# Reading side-chain changes in a minibinder against the thioesterase YigI

The target was the medium/long-chain acyl-CoA thioesterase YigI from Gammaproteobacteria: MNEQTPKSFLDNPTLYEGTYLQFLGFRLLNWKDGFVRLEMPVRDDHRNSVKYLHGGVIASLLDIAGAVCGSFGGSGEYVSVTVNLNCNFMAPHRGQTVIAEGELIRRTNTLFFAQAKLLDPDNRTLCATATGTYKPQQRGHAAATG

The starting design was a 94-residue minibinder: SFSFGGGLDDPENLKAYKELQKLADKLARNIEKMSEEEVRKMMEEIKRRAVALKKKIGIVPLRPILLYIFMLAQANENEIIMEILNEILKEVKQ

A model of the two together, with the target as the first chain:
Amino acid sequence: MNEQTPKSFLDNPTLYEGTYLQFLGFRLLNWKDGFVRLEMPVRDDHRNSVKYLHGGVIASLLDIAGAVCGSFGGSGEYVSVTVNLNCNFMAPHRGQTVIAEGELIRRTNTLFFAQAKLLDPDNRTLCATATGTYKPQQRGHAAATG
Amino acid sequence: SFSFGGGLDDPENLKAYKELQKLADKLARNIEKMSEEEVRKMMEEIKRRAVALKKKIGIVPLRPILLYIFMLAQANENEIIMEILNEILKEVKQ
């Protein structure tokens, strides 16, 4: 029995069944305008052949942190497309928990720019950073003026 | 059976969708200073609108709004939002 119940994306399967977000299994620890902190317990299928956190998972969490930090309170567009993601992988992540943080740099009329970092709290290591450019998307219609 | 917006081409459905988005935005902007009663009242209104709109446009176009509300509840550890979101999910599953 999970005493506090995990607060991961996986706790609500109706919303994300069969999605990459469900596979990752992260949860949000804090989310406000321009900032997000997320946490992911590491599973074996997150690891590469030498048992470090897979670089693709690292990039995924950096991407998500960037996208989510810029999406708080958005005017009904809660989906964004990654235009650019530049990652710097500086040290391996070998712990049992990932922390990723996203911070908004700037919004324009059509895009936003964010930075993100990924931490191994078990080993007190900054493992990777990223900068990203995102375009919010209108969901579900082509004509807003109908 | 095209994936043709699921009924959002109808101006009334699109208006209702946009109004639901605005309520979710309002929740996000104000949640830190809202009382439990205010959160419950707003979430009950969101529930009413989401259930009604699902009948007209289906669940797929609603998922981003519901996911957004879930992330708000998670990030704020808000049990009232989670409670009512679960009620919404039960209603729209039917």
């Amino acid at each position: 029995m999970n005493e506090q119940t995990p607060k991961s994306f996986l706790d609500n399967p109706t919303l994300y069944e069969g999605t990459y977000l469900q596979f990752l299994g992260f949860r949000l620890l804090n989310w406000k305008d321009g900032f997000v902190r997320l946490e992911m317990p590491v599973r074996d299928d997150h690891r590469n052949s030498v048992k470090y956190l897979h670089g693709g998972v690292i990039a995924s969490l950096l991407d998500i942190a960037g996208a989510v930090c810029g999406s708080f309170g958005g005017s009904g567009e809660y989906v964004s497309v990654t235009v650019n993601l530049n990652c710097n992988f500086m040290a391996p992540h070998r712990g049992q928990t990932v922390i990723a943080e996203g911070e908004l740099i700037r919004r324009t009329n059509t895009l936003f720019f964010a930075q993100a970092k990924l931490l191994d709290p078990d080993n007190r290591t900054l493992c990777a950073t990223a900068t990203g450019t995102y375009k919010p998307q209108q969901r579900g219609h082509a004509a807003a003026t109908g | 059976s095209f994936s043709f917006g699921g009924g959002l081409d109808d101006p009334e459905n699109l208006k209702a969708y946009k109004e639901l988005q605005k309520l979710a935005d309002k929740l996000a902007r104000n949640i830190e200073k809202m009382s439990e009663e205010e959160v419950r009242k707003m979430m009950e209104e969101i529930k009413r609108r989401a259930v009604a709109l699902k009948k007209k446009i289906g669940i797929v176009p609603l998922r981003p709004i519901l996911l957004y509300i879930f992330m708000l509840a998670q990030a704020n550890e808000n049990e009232i939002i989670m409670e009512i979101l679960n009620e919404i999910l039960k209603e729209v599953k039917q």

The site on the target combined a strand (Arg27 to Trp31), a patch around Phe9, Leu15 and Tyr16, and a glycine-rich loop beginning at Phe72. The binder's third helix lay across the strand and patch, its first helix met the loop, and its fourth reached target Leu15.

All structures and outcomes here are computed predictions, untested by experiment. Each mutant was compared with the parent sequence, meaning the best design so far. Residues belong to the binder unless marked as the target's.

## p.Pro11Thr and p.Lys18Asn

In the first helix, Pro11 had no lasting contact, and Lys18 grazed target Glu77 and Gln138. The predicted verdict on the pair was detrimental. Asn18 brushed target Arg139 and Gly140, the binder shifted, and Pro64 left target Arg139. Losing a positive charge near a glutamate may have contributed, but neither change was tested alone.

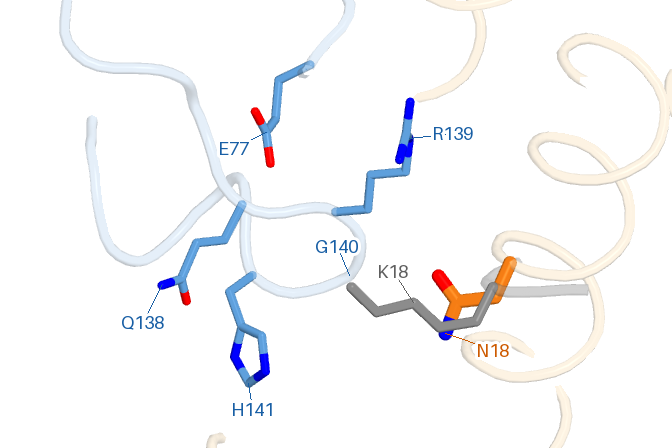
p.Lys18Asn near target Glu77, Gln138 and Arg139, with the old side chain gray, the new one orange and target residues blue. Throughout, dashed lines are the polar contacts of just the one model drawn; the discussion ignores those that don't recur across predictions.

## p.Gly7Asp

Gly7 sat in a loop without a steady target partner. The predicted effect on binding was neutral, and the parent sequence stayed. Asp7 found no partner either, which probably explains why its charge was tolerated.

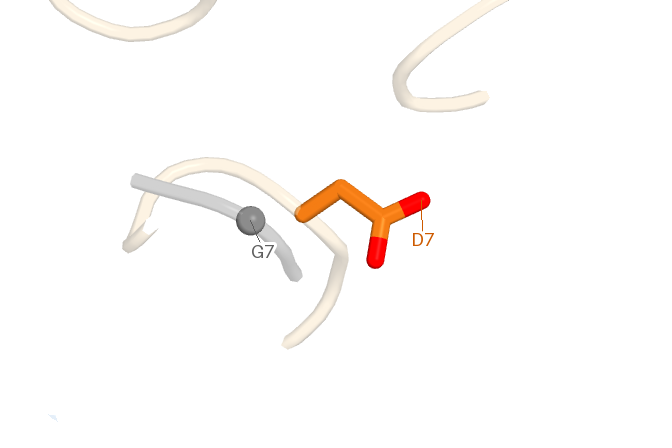
p.Gly7Asp, with no target residue near enough to draw.

## p.Arg29Tyr

Arg29, in the first helix, only skimmed target Gly73. In the modelled complex, the mutant bound more favorably and became the parent sequence. The binder shifted, with Tyr29 resting against target Asp33, Phe72 and Gly73. A rigid ring probably covered this surface better than the flexible arginine had.

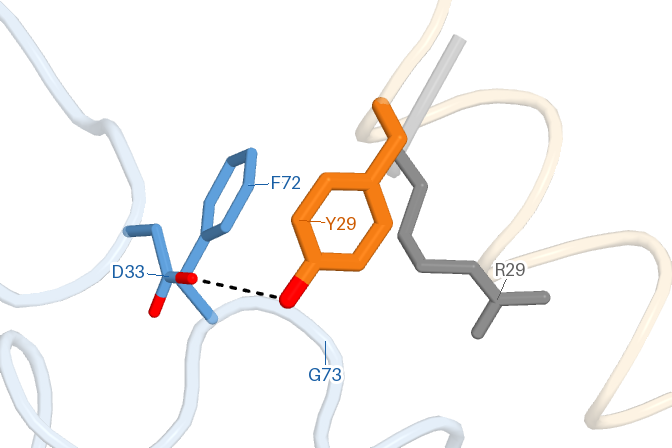
p.Arg29Tyr beside target Asp33, Phe72 and Gly73.

## p.Tyr29Asn

This change replaced the ring lying against target Asp33, Phe72 and Gly73 with a short amide. The mutant was predicted to bind worse. Asn29 kept only a faint contact with target Phe72, suggesting that polarity could not substitute for the ring's reach and surface.

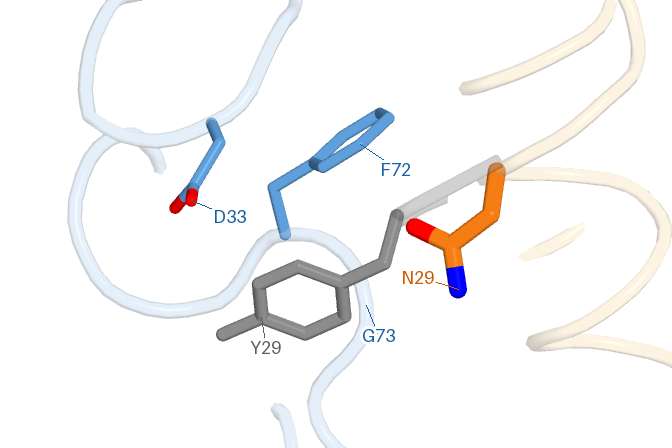
p.Tyr29Asn beside target Asp33, Phe72 and Gly73.

## p.Ile65Gln and p.Lys93Arg

Ile65, in the third helix, grazed target Gly76, while Lys93, in the fourth, had no steady contact. Predicted affinity was far lower, and the binder could not be placed reliably. Such sparse contacts do not explain the loss, although a polar glutamine might have disturbed the binder's own packing.

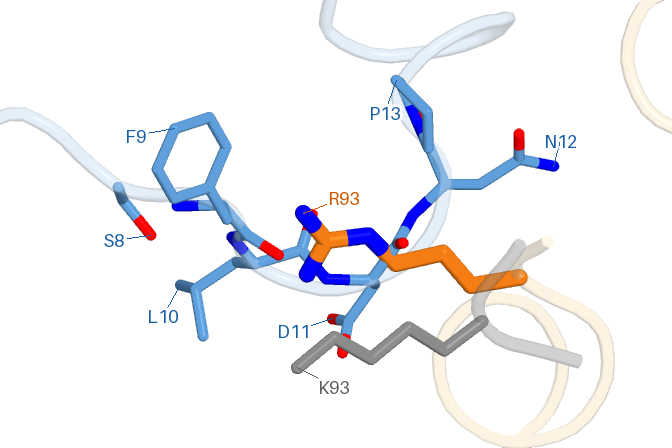
p.Lys93Arg, overlaid on the parent's pose, near target Phe9, Asp11 and Asn12.

## p.Leu8Gly and p.Asn78Ser

Neither loop residue held a steady target contact in the parent sequence. The pair was predicted to be inconsequential and was not kept. The binder shifted, but Gly8 and Ser78 stayed unengaged, so the original side chains probably contributed little.

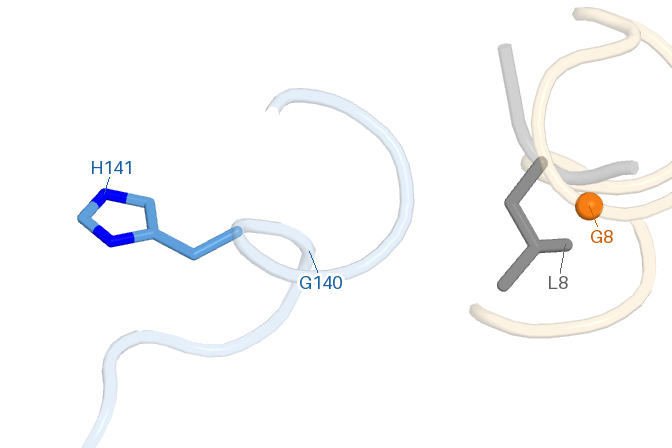
p.Leu8Gly near target Gly140 and His141.

## p.Leu8Tyr and p.Tyr29His

Leu8 lacked a regular partner, whereas Tyr29 covered target Asp33, Phe72 and Gly73. The computed effect on binding was negative. Tyr8 just reached target Gly140, and His29 retained only target Gly73. The smaller, more polar ring was the likelier cause, though it was not isolated.

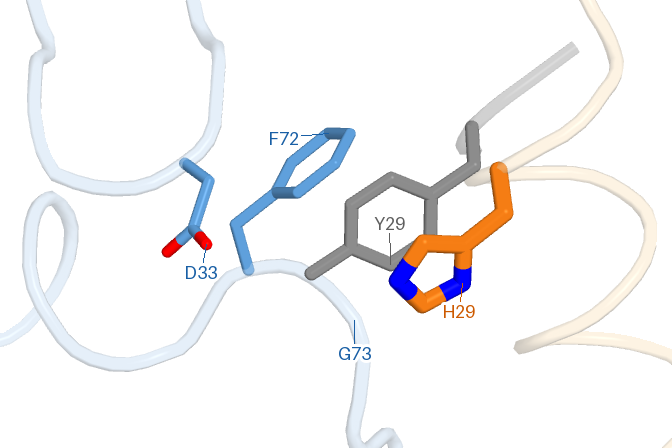
p.Tyr29His beside target Asp33, Phe72 and Gly73.

## p.Met71Val

Met71 extended from the third helix to target Leu28, Trp31 and Val68. The modelled mutant bound far less favorably, with no dependable placement on the target. Valine is short, branched near the backbone and less suited to helices, so it probably left this hydrophobic pocket underfilled.

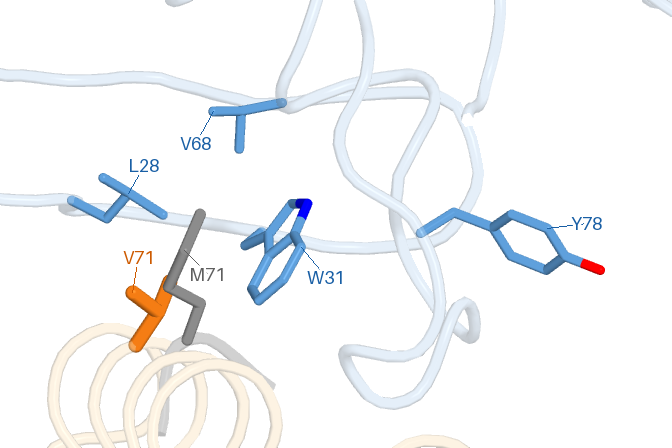
p.Met71Val among target Leu28, Trp31, Val68 and Tyr78.

## p.Asp9Ser and p.Gln94Asn

Loop residue Asp9 had no lasting contact, and the terminal Gln94 brushed target Thr14. The mutant was expected to bind about as well and was not carried forward. Neither replacement engaged the target, consistent with both positions being peripheral.

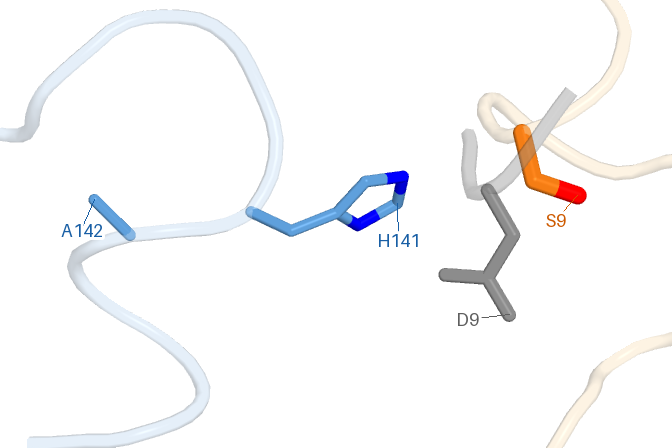
p.Asp9Ser near target His141 and Ala142.

## p.Gln21Leu and p.Tyr29Phe

Gln21, in the first helix, hydrogen-bonded to the backbone of target Ser75, and Tyr29 met target Asp33, Phe72 and Gly73. Computed affinity was lower. Leu21 lay along target Ser75 to Glu77, hydrogen-bonding through its own backbone, while Phe29 lost target Asp33. Removing either the amide or the hydroxyl could have been responsible.

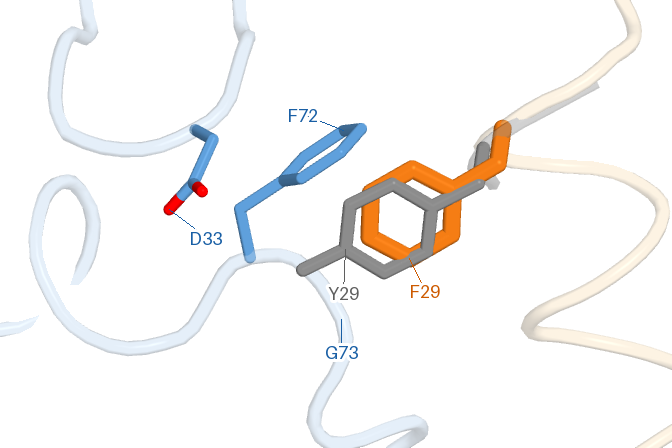
p.Tyr29Phe beside target Asp33, Phe72 and Gly73.

## p.Ala75Glu and p.Asn86Asp

Ala75, in the third helix, nestled against target Leu28, Asn30 and Trp31; Asn86, in the fourth, had no steady contact. The predicted verdict was strongly detrimental, and no trustworthy complex emerged. A long, charged glutamate probably fitted poorly where a methyl group had sat, although Asp86 may have contributed.

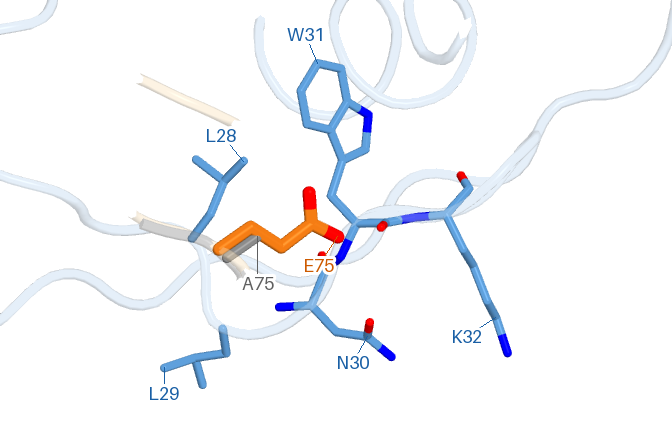
p.Ala75Glu, overlaid on the parent's pose, beside target Leu28, Asn30 and Trp31.

## p.Ala28Glu

Ala28, in the first helix, sat against target Phe72. The predicted effect was strongly negative, leaving the binder's position uncertain. Close approach to the aromatic ring probably left little room for a larger side chain, or for the water that a charge needs.

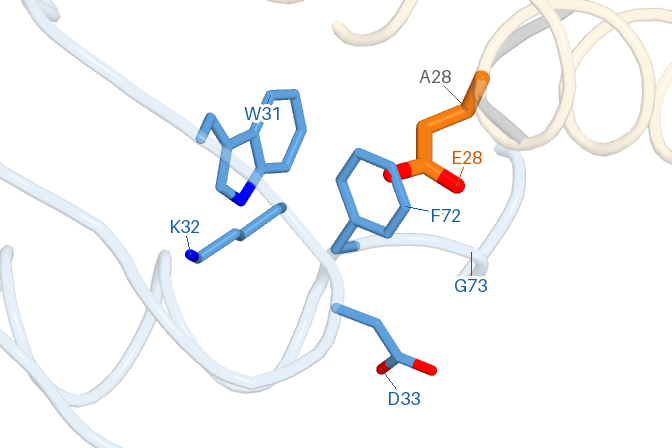
p.Ala28Glu, overlaid on the parent's pose, near target Trp31, Asp33 and Phe72.

## p.Gln21Asn and p.Leu66Ile

Gln21 bonded to the backbone of target Ser75, and Leu66, in the third helix, grazed target Leu15. The modelled mutant bound less favorably. Asn21 still hydrogen-bonded to target Ser75, and Ile66 pressed on target Leu15. However, the binder shifted, separating Met71 from target Val68 and Ala75 from target Leu28, losses that may have outweighed the local gain.

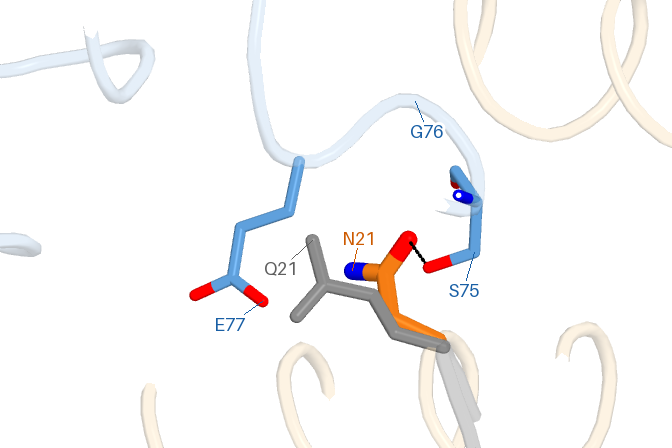
p.Gln21Asn beside target Ser75, Gly76 and Glu77.

## p.Ala28Leu and p.Gln74Ser

Ala28 touched target Phe72, while Gln74, in the third helix, lay against target Arg27 and hydrogen-bonded to the backbone of target Leu28. The mutant was predicted to bind far worse, without a reliable pose. Leucine may have crowded the interface, serine may have fallen short of the strand, or both.

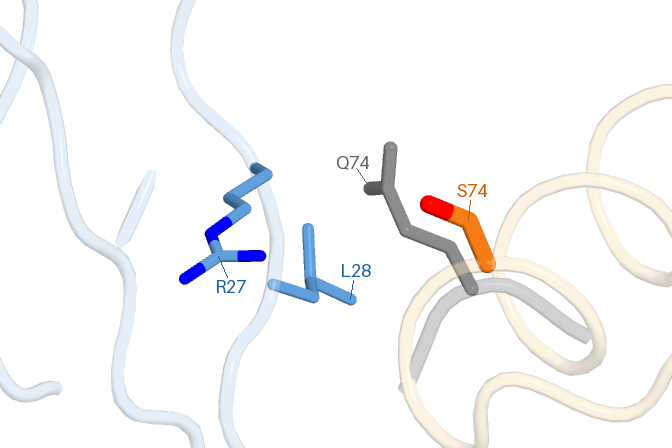
p.Gln74Ser, overlaid on the parent's pose, beside target Arg27 and Leu28.

## p.Met71Phe and p.Leu89Val

Met71 contacted target Leu28, Trp31 and Val68, and Leu89, in the fourth helix, met target Asn12 and Leu15. Predicted affinity was higher, and both changes joined Tyr29 in the parent sequence. Phe71 settled against target Phe26, Leu28 and Trp31, while Val89 kept leucine's partners and added target Phe9. A ring plausibly suited the aromatic pocket, but the gain belonged to the pair.

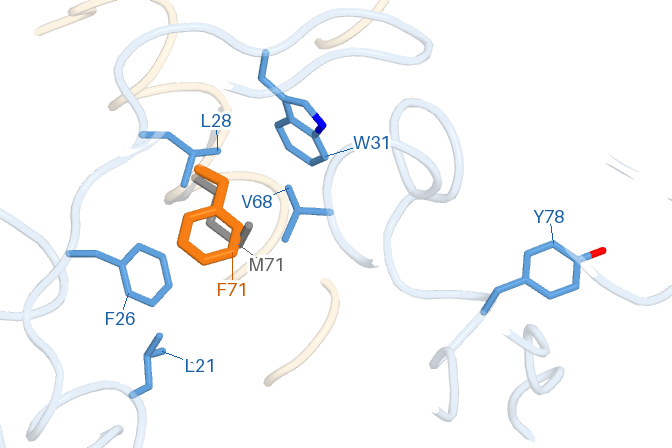
p.Met71Phe among target Phe26, Leu28, Trp31 and Tyr78.

## p.Gln21Asn

In this parent sequence, Gln21 bonded to target Ser75 through its own backbone. The change was predicted to be inconsequential and was not kept. Asn21 preserved that bond and touched target Glu77. This cast suspicion on p.Leu66Ile in the earlier pairing, although the parent sequence had since changed.

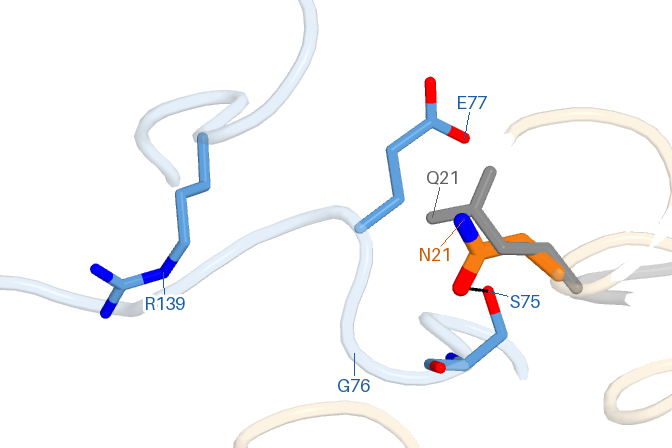
p.Gln21Asn near target Ser75, Glu77 and Arg139.

## p.Tyr29Arg and p.Met82Phe

Tyr29 now rested only on target Phe72 and Gly73, and Met82, in the fourth helix, skimmed target Pro6, Lys7 and Phe9. The predicted effect was positive, and both changes were kept. Phe82 leaned on target Phe9, whereas Arg29 had no steady contact. Tyr17 gained a hydrogen bond to target Glu77 as Gln21 and Asp25 lost bonds to target Ser75. The new aromatic contact may have outweighed the loss of tyrosine, but the two effects were not separated.

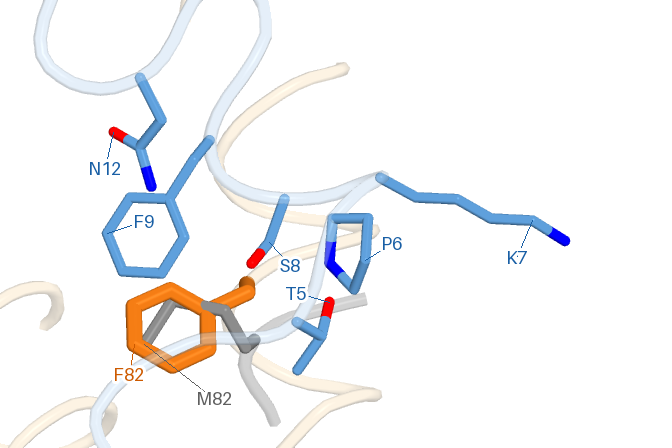
p.Met82Phe near target Pro6, Lys7 and Phe9.

## The resulting design

That mutant was the best overall: SFSFGGGLDDPENLKAYKELQKLADKLARNIEKMSEEEVRKMMEEIKRRAVALKKKIGIVPLRPILLYIFFLAQANENEIIFEILNEIVKEVKQ

It differed from the start by p.Met71Phe, p.Met82Phe and p.Leu89Val, since position 29 had returned to arginine. It was predicted to bind far better than the starting design, with a confidently modelled interface.

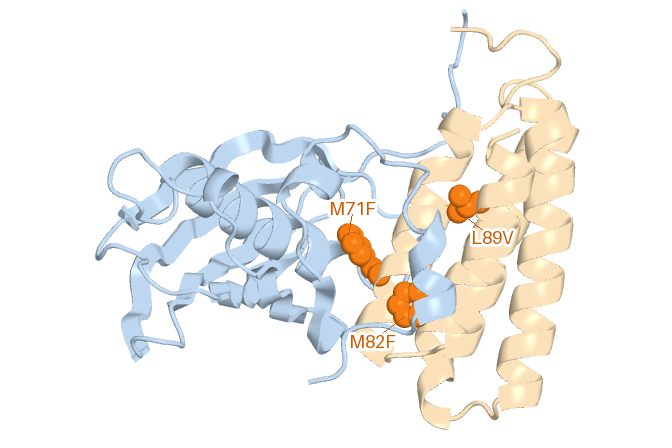
The final complex, with the target pale blue, the binder pale orange and side chains that differ from the start as orange spheres.

## What this target wants from a binder

The predictions favored a largely hydrophobic third helix, with Leu67 on target Tyr16, Phe70 on target Phe9, and Tyr68, Leu72 and a large nonpolar residue at position 71 around target Trp31. The best design used phenylalanine there, along with Phe82 against target Phe9 and Val89 against target Leu15. Hydrogen bonds from Gln21, Tyr68 and Gln74 to the target's backbone bordered this core.

They also favored alanine at the close approaches, position 28 and, less certainly, position 75. Tyrosine at position 29 helped on its own but was dispensable alongside Phe82, and the loop changes at positions 7 to 9 offered no evident gain.

The clearest things to avoid, by these predictions, were valine at position 71 and glutamate at position 28. Paired changes also argued for caution with bulk at position 28, charge at position 75, polarity at position 65 and a shorter side chain at position 74.